Mutations in an antibody Fv modelled against an Aha1-like domain

The target was the activator of Hsp90 ATPase homologue 1/2-like C-terminal domain-containing protein from Nocardiaceae, possibly one domain of it: MTSHPEPTGLLERAETGVDLVLERVLDVPIDDVWDSLTVSERTARWYGSWEGTPGAGSTVRVTMGFEENAPASDLTILACDAPRYLALESDGWTFDVTLGTTGDGTTLTFRHHLTTTDGLEDIGPGWEYYLDMLVSTHTEGWSPSFDDYHPSQCGYYGSLSPSAPA

The starting Fv was: VH: QVQLQESGPGLVKPSETLSLTCSVSGASIKINGLIWIRQPAGKGLEWIGRFYGSDTTDYNPSLRSRVTMSVDTSKNQFSLKLTSVTAADTAVYYCAREIRGMFFGEAIDYWGQGTLVTVSS VL: DIQMTQSPATLSASVGDRVSITCRASQSSSSWRAWYQQKPGKAPKLLIYKLSILFSGVPSRFSGSGSGSEFTLTISSLQPDDFAIYYCQQMTSGATTFGQGTKVEIK

The predicted pose of the binder on its target:
Amino acid sequence: MTSHPEPTGLLERAETGVDLVLERVLDVPIDDVWDSLTVSERTARWYGSWEGTPGAGSTVRVTMGFEENAPASDLTILACDAPRYLALESDGWTFDVTLGTTGDGTTLTFRHHLTTTDGLEDIGPGWEYYLDMLVSTHTEGWSPSFDDYHPSQCGYYGSLSPSAPA
Amino acid sequence: QVQLQESGPGLVKPSETLSLTCSVSGASIKINGLIWIRQPAGKGLEWIGRFYGSDTTDYNPSLRSRVTMSVDTSKNQFSLKLTSVTAADTAVYYCAREIRGMFFGEAIDYWGQGTLVTVSS
Amino acid sequence: DIQMTQSPATLSASVGDRVSITCRASQSSSSWRAWYQQKPGKAPKLLIYKLSILFSGVPSRFSGSGSGSEFTLTISSLQPDDFAIYYCQQMTSGATTFGQGTKVEIK
């Protein structure tokens, strides 16, 4: 376990822009990871609690407990195909999570659909932190600190170039 | 309660260096972005520069050749120097602090009250 | 250089009116947007950040929206305390730009 996590994000070209892609592997079953993404008491442990009626097309209100002053943000569910796919829109950002199985564990692929790479040097470290927070809820003795991600990862993301479409 | 207060000379002669210091109370300046902004009379806000992390600085390109910012964490202060000033540099100067968020660079939550600096012979 | 253009430059309105201020960036960005209110002789105050999040203590009549290069501050029912100058802002770790301001005044 390092005190300075290495950045993992990659850029992939997409039809109308680029995707920021981050992957994690969790040593727990897919339904446990899905609960960490969708159950309010679980999302509160790494991102924020939420209130409202969930479902595709619905908007829920997330309290961002890890941000200074715990601001509330509206989060619209664009698609939900449990336990594998969740697409969201919040604060003008569109992103999704795809889960797959690997052995007894779970692969998590996060995609933030960017229209431009301007601002990526701040966006990347934020998602690295939050995804590590998610993983840490399944790992005893690990608690990520944002100071280890920003500004240390800004150089990586500022120089990151998109790859050709796969 | 976080408070920011600008200090420095209110009058600077043309071609000389404008120097300002921001004193911060109620919070450490170590973890937030630190910003200088100016506003000429009757005009809009102009960002001057931002300091963050241990030594990372971003400057407004139109001012970059004349601007230096520095931080003294032991005094909880940060400073601005603007060289070779002209009358166009007359403005109210604000120091400010950025919200600490996980997607850094999100907004400015606390501003100093501002200090007028006049460039005049 | 990213340019930020606000419209209108001046907005005359009455108490109770719904008003909107639009900010356009010269280039699209994934960076966050913020809105500030400034009254005469005072420093600006933060209203909205991360495009649409109300800062603590800001009345719910203020809202923010937008996408790509265009974003809007809306006041749903103008109050006497809302007559002020409003600035949009775009922030990144590499650059910060303010709009030129919109004065909201009594009709």

The site combined an acidic target loop (Glu67, Glu68), a largely hydrophobic patch (Trp93, Ile123, Gly126, Trp127, Tyr129, Tyr130) and a stretch from Phe146 to Pro151. The heavy-chain CDR3 reached all three, with the light-chain loops alongside. Numbering is sequential along each chain. All structures and binding effects came from computation rather than experiment.

1. Heavy-chain Glu98Asp + Gly105Ala + light-chain Ser31Phe probably impaired binding severely, according to the prediction. Neither heavy-chain residue had held a steady contact, and light-chain Ser31 had only grazed target Asp118 and Gly119. The mutant could not be placed reliably, so contacts offered no explanation. The starting design was kept.

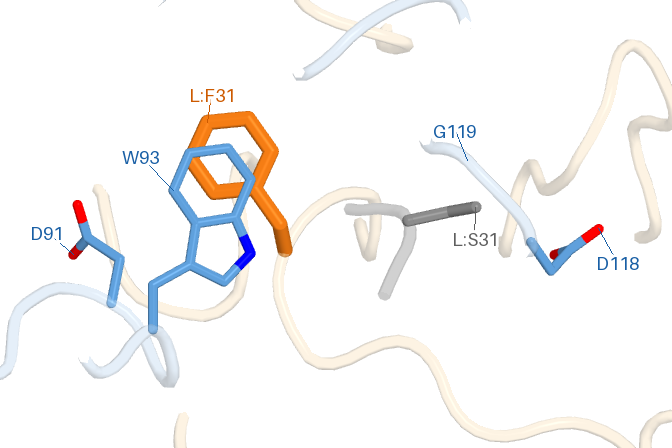
Light-chain Ser31Phe, laid onto the earlier pose near target Asp91, Trp93, Asp118 and Gly119, with the old side chain gray, the new one orange and target residues blue. In every panel, a dashed line is a polar contact in that particular model; the discussion ignores those that don't recur across predictions.

2. With heavy-chain Met102Pro + Phe104Tyr + light-chain Ser31Phe, predicted binding improved greatly. The pose shifted. Heavy-chain Pro102, lacking an amide hydrogen, lost methionine's backbone hydrogen bond to target Glu67 but still packed against Tyr129, Tyr130 and Phe146. Heavy-chain Tyr104 left target His150 to lie against Met64, Glu67 and Pro71, hydrogen-bonding to Glu67 and Ser73. Light-chain Phe31 met target Trp93, and heavy-chain Arg100 gained hydrogen bonds to target His150. Added aromatic packing and a stiffer loop may both have helped. All three mutations were carried forward.

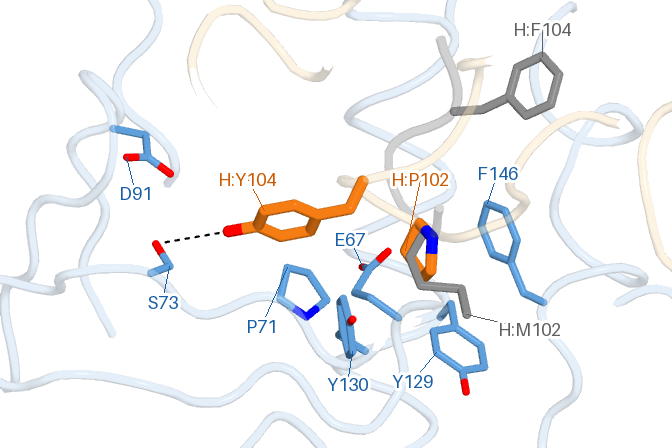
Heavy-chain Met102Pro + Phe104Tyr with target Glu67, Pro71, Ser73, Tyr129, Tyr130 and Phe146.

3. In predicted binding, heavy-chain Ile99Pro + Glu106Gly + light-chain Phe31Val was a large step backward from the best design so far. Heavy-chain Pro99 rested against target Glu68, heavy-chain Gly106 removed a like-charge pairing with target Asp122, and light-chain Val31 still reached target Trp93. Altered loop geometry or the lost aromatic ring may have outweighed the electrostatic relief.

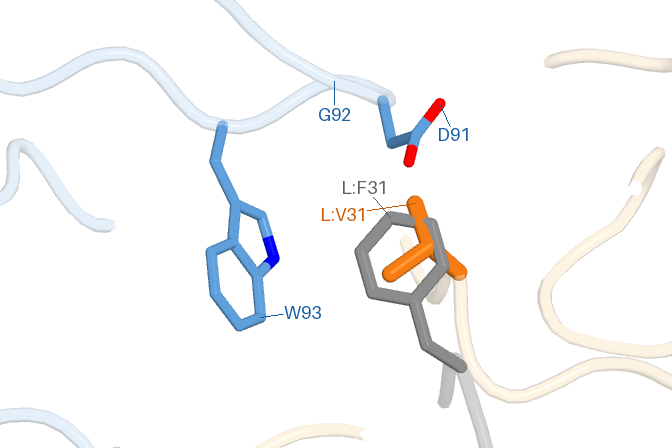
Light-chain Phe31Val with target Asp91, Gly92 and Trp93.

4. It seemed that heavy-chain Tyr104His + light-chain Ser93Glu left predicted affinity much lower. In a shifted pose, heavy-chain His104 hydrogen-bonded to target Glu67 but missed Met64 and Ser73, suggesting that the ring was too short. Light-chain Glu93 lost serine's hydrogen bond to target Glu121, an unsuitable partner for another carboxylate.

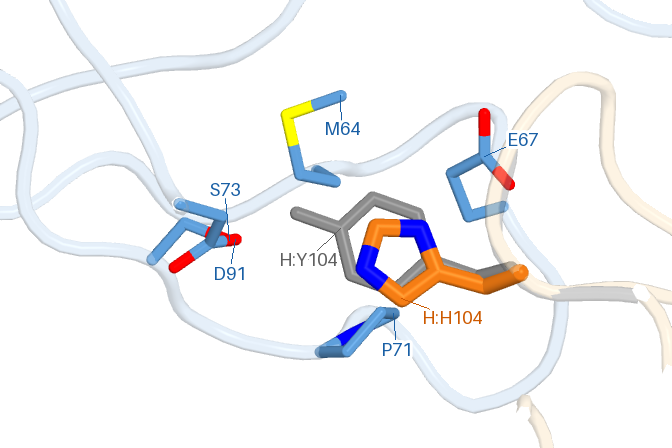
Heavy-chain Tyr104His with target Met64, Glu67, Pro71 and Ser73.

5. The computed affinity of the heavy-chain Ile99Glu + light-chain Ser29Val + Phe31Val mutant decreased sharply. Heavy-chain Glu99 pressed against target Glu68, where repulsion was plausible. Neither light-chain valine made a steady contact, so the packing against target Trp93 disappeared.

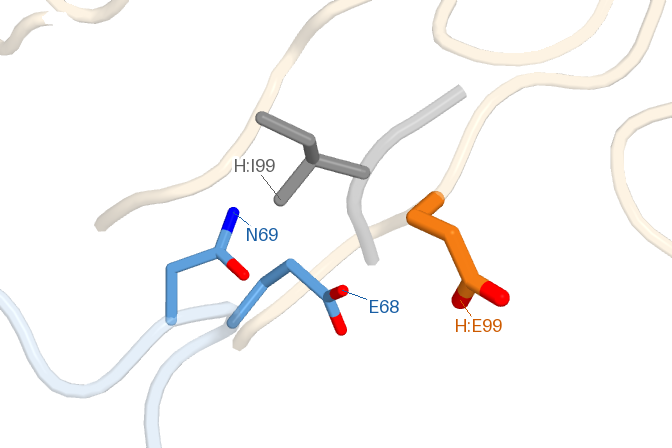
Heavy-chain Ile99Glu with target Glu68 and Asn69.

6. When heavy-chain Pro102Phe + Phe103Met was introduced, the predicted verdict was severe impairment. The original pair had covered the target's hydrophobic patch, with the phenylalanine against Trp93, Ile123, Gly126, Trp127 and Tyr130. No dependable pose emerged. A bulky ring followed by a flexible chain may have fitted this surface poorly.

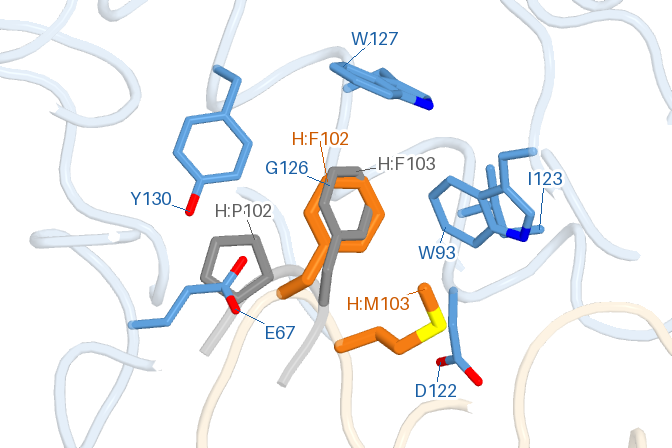
Heavy-chain Pro102Phe + Phe103Met with target Glu67, Trp93, Ile123, Trp127 and Tyr130.

7. Heavy-chain Tyr104Asn + light-chain Trp32His + Phe55Tyr was predicted to impair binding. Heavy-chain Asn104 kept the backbone hydrogen bond to target Glu67 but, like histidine, reached neither Met64 nor Ser73. Light-chain His32 added a hydrogen bond to target Asp122, apparently without compensating, and light-chain Tyr55 made no steady contact.

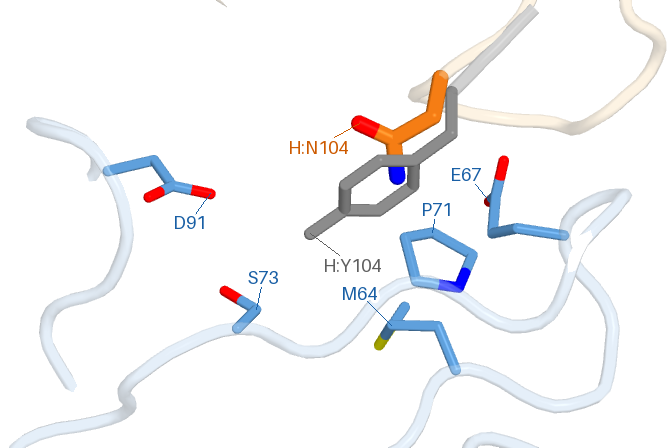
Heavy-chain Tyr104Asn with target Met64, Glu67, Pro71 and Ser73.

8. With heavy-chain Pro102Ala + light-chain Phe31Arg + Phe55Asp, modelled binding weakened. Heavy-chain Ala102 restored the backbone hydrogen bond to target Glu67, while heavy-chain Phe103 lost its own and heavy-chain Arg100 lost its bonds to target His150. Proline may therefore have organized its neighbours. Light-chain Arg31 stayed against target Trp93 and added a salt bridge to Asp91, whereas light-chain Asp55 lost phenylalanine's faint contact with target Asn69.

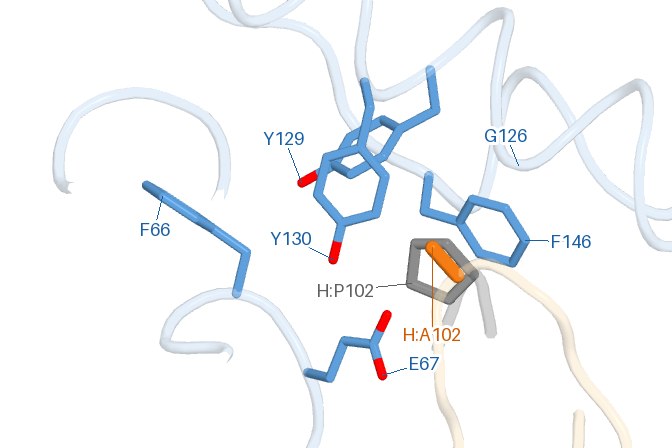
Heavy-chain Pro102Ala with target Glu67, Tyr129, Tyr130 and Phe146.

9. For predicted binding, heavy-chain Thr56Lys + Phe103Tyr + light-chain Phe31Leu fell far behind the best design so far. The pose shifted, and heavy-chain Tyr103 left target Ile123, Gly126, Trp127 and Tyr130 to hydrogen-bond with Ser90 and Asp91. Its hydroxyl was perhaps poorly tolerated in the nonpolar pocket. Heavy-chain position 56 also lost target Pro151, and light-chain position 31 lost target Trp93.

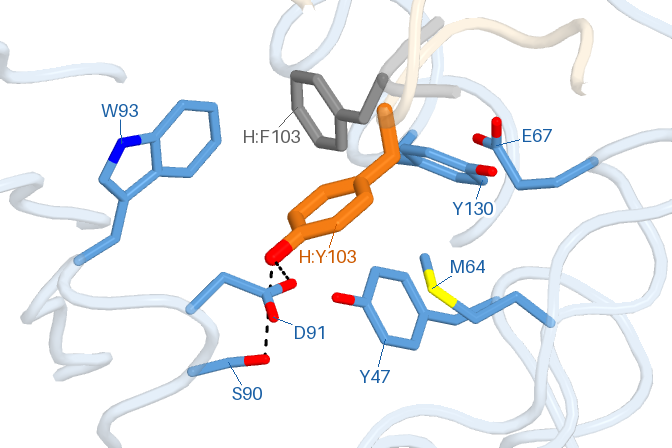
Heavy-chain Phe103Tyr with target Glu67, Ser90, Asp91, Trp93 and Tyr130.

10. Heavy-chain Tyr52Ile + Gly101Ser + Pro102Phe appeared to leave computed affinity far lower. Heavy-chain Tyr52 had lain against target His150 and Pro151, and heavy-chain Gly101 had skimmed target Glu67 and Phe146. As in mutant 6, which shared Pro102Phe, the complex could not be modelled with confidence. This cast suspicion on that mutation without isolating it.

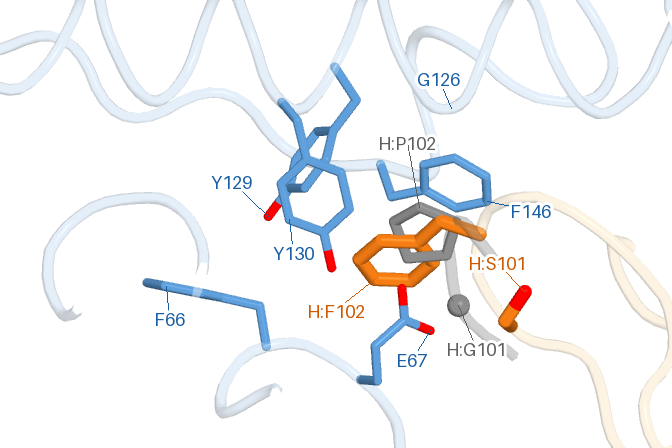
Heavy-chain Gly101Ser + Pro102Phe with target Glu67, Tyr129, Tyr130 and Phe146.

11. The heavy-chain Arg97Leu + Ile99Leu + light-chain Trp32Gln mutant's predicted affinity decreased greatly. No trustworthy pose was obtained. Leucine could not reproduce the salt bridge from heavy-chain Arg97 to target Glu68, and glutamine removed the broad ring that had rested against target Asp122. Either loss could have contributed.

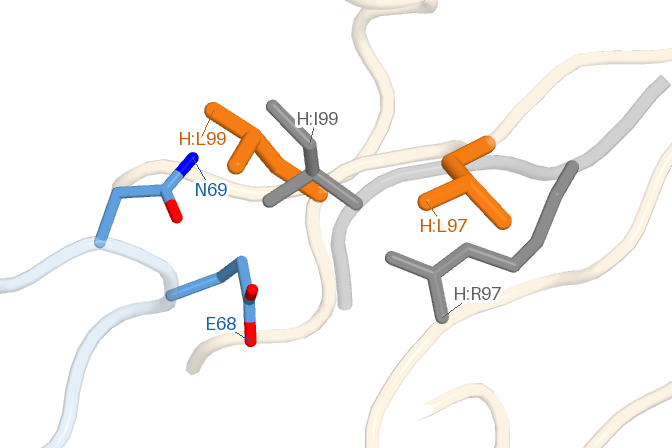
Heavy-chain Arg97Leu + Ile99Leu with target Glu68 and Asn69.

12. When heavy-chain Thr56Ile + light-chain Ile53Thr was introduced, the computed verdict was improvement. Heavy-chain Ile56 kept threonine's contact with target Pro151, and its wholly nonpolar side chain may have suited the proline ring better. Light-chain Thr53 brushed target Pro71, where isoleucine had lacked a steady contact. These small changes did not reveal which mutation mattered, and both were carried forward.

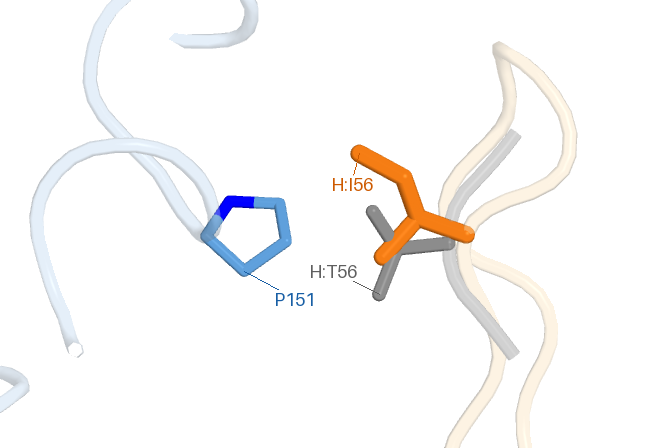
Heavy-chain Thr56Ile with target Pro151.

13. Heavy-chain Phe103Leu + light-chain Tyr49Lys probably impaired binding heavily, as modelled. Heavy-chain Leu103 stayed in the pocket but no longer reached target Ile123, and light-chain Lys49 lost tyrosine's glancing contacts with the target's acidic loop. The pose shifted, breaking the salt bridges from heavy-chain Arg97 and Arg100 to target Glu68 and Asp147, respectively. Leucine may have filled the pocket too loosely to anchor the antibody.

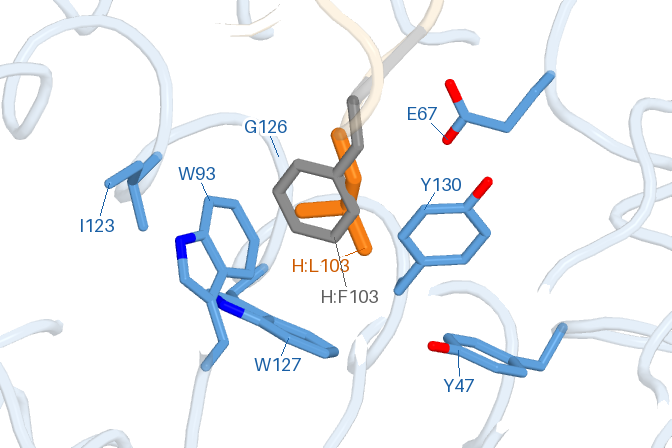
Heavy-chain Phe103Leu with target Trp93, Ile123, Trp127 and Tyr130.

14. With heavy-chain Gly101Met + Tyr104His, predicted binding weakened greatly. Heavy-chain Met101 packed against target Glu67 and Glu68, but heavy-chain Phe103 lost target Ile123, possibly because the added bulk displaced the loop. Heavy-chain His104 again missed target Met64 and Ser73.

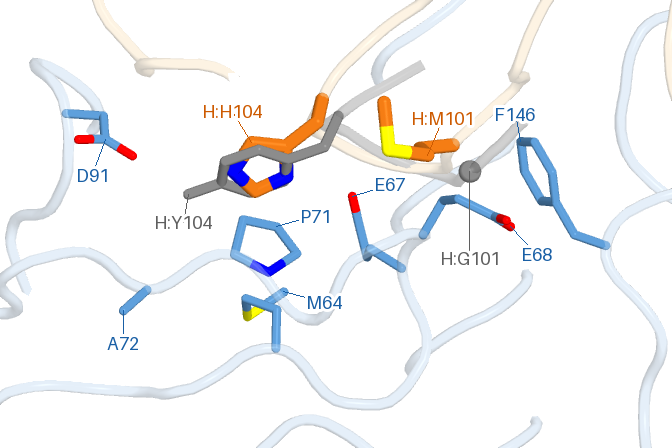
Heavy-chain Gly101Met + Tyr104His with target Met64, Glu67, Glu68 and Pro71.

15. In predicted binding, heavy-chain Phe103His + light-chain Ser29Glu + Tyr49Trp was a step backward from the best design so far. Heavy-chain His103 retained most pocket contacts and gained target Tyr47 but lost Ile123, suggesting that a smaller, polar ring was an incomplete substitute. Light-chain Glu29 only grazed the target around Asp118, and light-chain Trp49 packed against target Pro71.

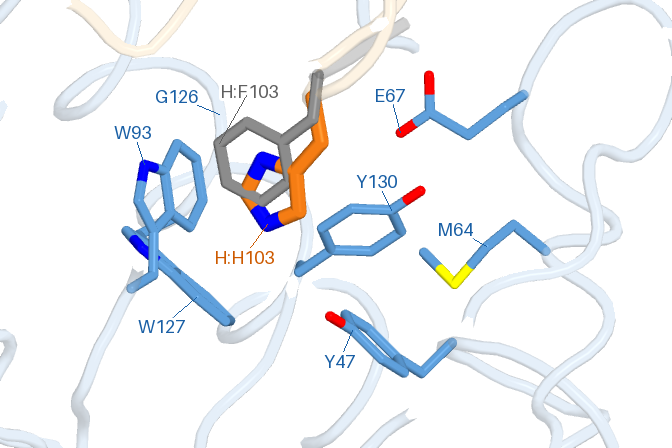
Heavy-chain Phe103His with target Tyr47, Trp93, Trp127 and Tyr130.

16. It seemed that heavy-chain Gly53Ser + Gly105Ala + light-chain Thr92Ser left modelled affinity much lower. None of the new residues held a steady target contact, and the interface did not explain the drop. Gly105Ala had also featured in mutant 1, so the loop may need a backbone conformation that glycine adopts more easily.

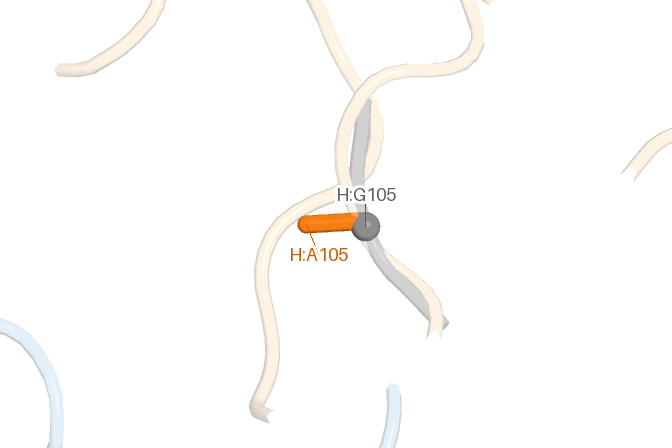
Heavy-chain Gly105Ala, with no target residue close enough to be drawn.

The best design overall was mutant 12, carrying heavy-chain Thr56Ile + Met102Pro + Phe104Tyr + light-chain Ser31Phe + Ile53Thr. Its interface was modelled with confidence, and its predicted binding far exceeded that of the starting design.

Its sequence was: VH: QVQLQESGPGLVKPSETLSLTCSVSGASIKINGLIWIRQPAGKGLEWIGRFYGSDITDYNPSLRSRVTMSVDTSKNQFSLKLTSVTAADTAVYYCAREIRGPFYGEAIDYWGQGTLVTVSS VL: DIQMTQSPATLSASVGDRVSITCRASQSSSFWRAWYQQKPGKAPKLLIYKLSTLFSGVPSRFSGSGSGSEFTLTISSLQPDDFAIYYCQQMTSGATTFGQGTKVEIK

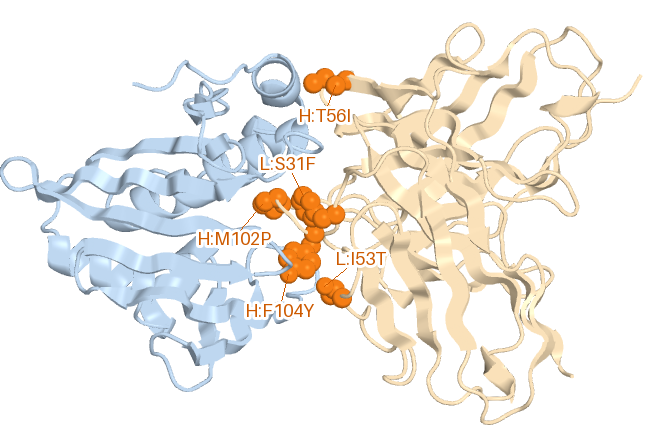
The final complex, with the target pale blue, the antibody pale orange and side chains that differ from the start as orange spheres.

For this target, the predictions favored a heavy-chain CDR3 that covered the hydrophobic patch while hydrogen-bonding to the acidic loop. At its centre were heavy-chain Pro102 against target Tyr129, Tyr130 and Phe146, a nonpolar heavy-chain Phe103 reaching from target Trp93 to Ile123, and heavy-chain Tyr104, long enough to contact target Met64 and Ser73. Heavy-chain Arg97 and Arg100 supplied positive charge for target Glu68 and Asp147, as light-chain Lys50 did for target Asp91. At the edges, the favored design placed heavy-chain Tyr52 and Ile56 on target Pro151, light-chain Phe31 on target Trp93, and light-chain Trp32 on target Asp122 and Ile123.

The predictions argued against bulk at heavy-chain position 102, polar or non-aromatic replacements at 103, shorter side chains at 104, replacing heavy-chain Gly101 or Gly105, and adding carboxylates near the target's acidic residues. Because every mutant combined several mutations, these preferences for individual positions remain inferences.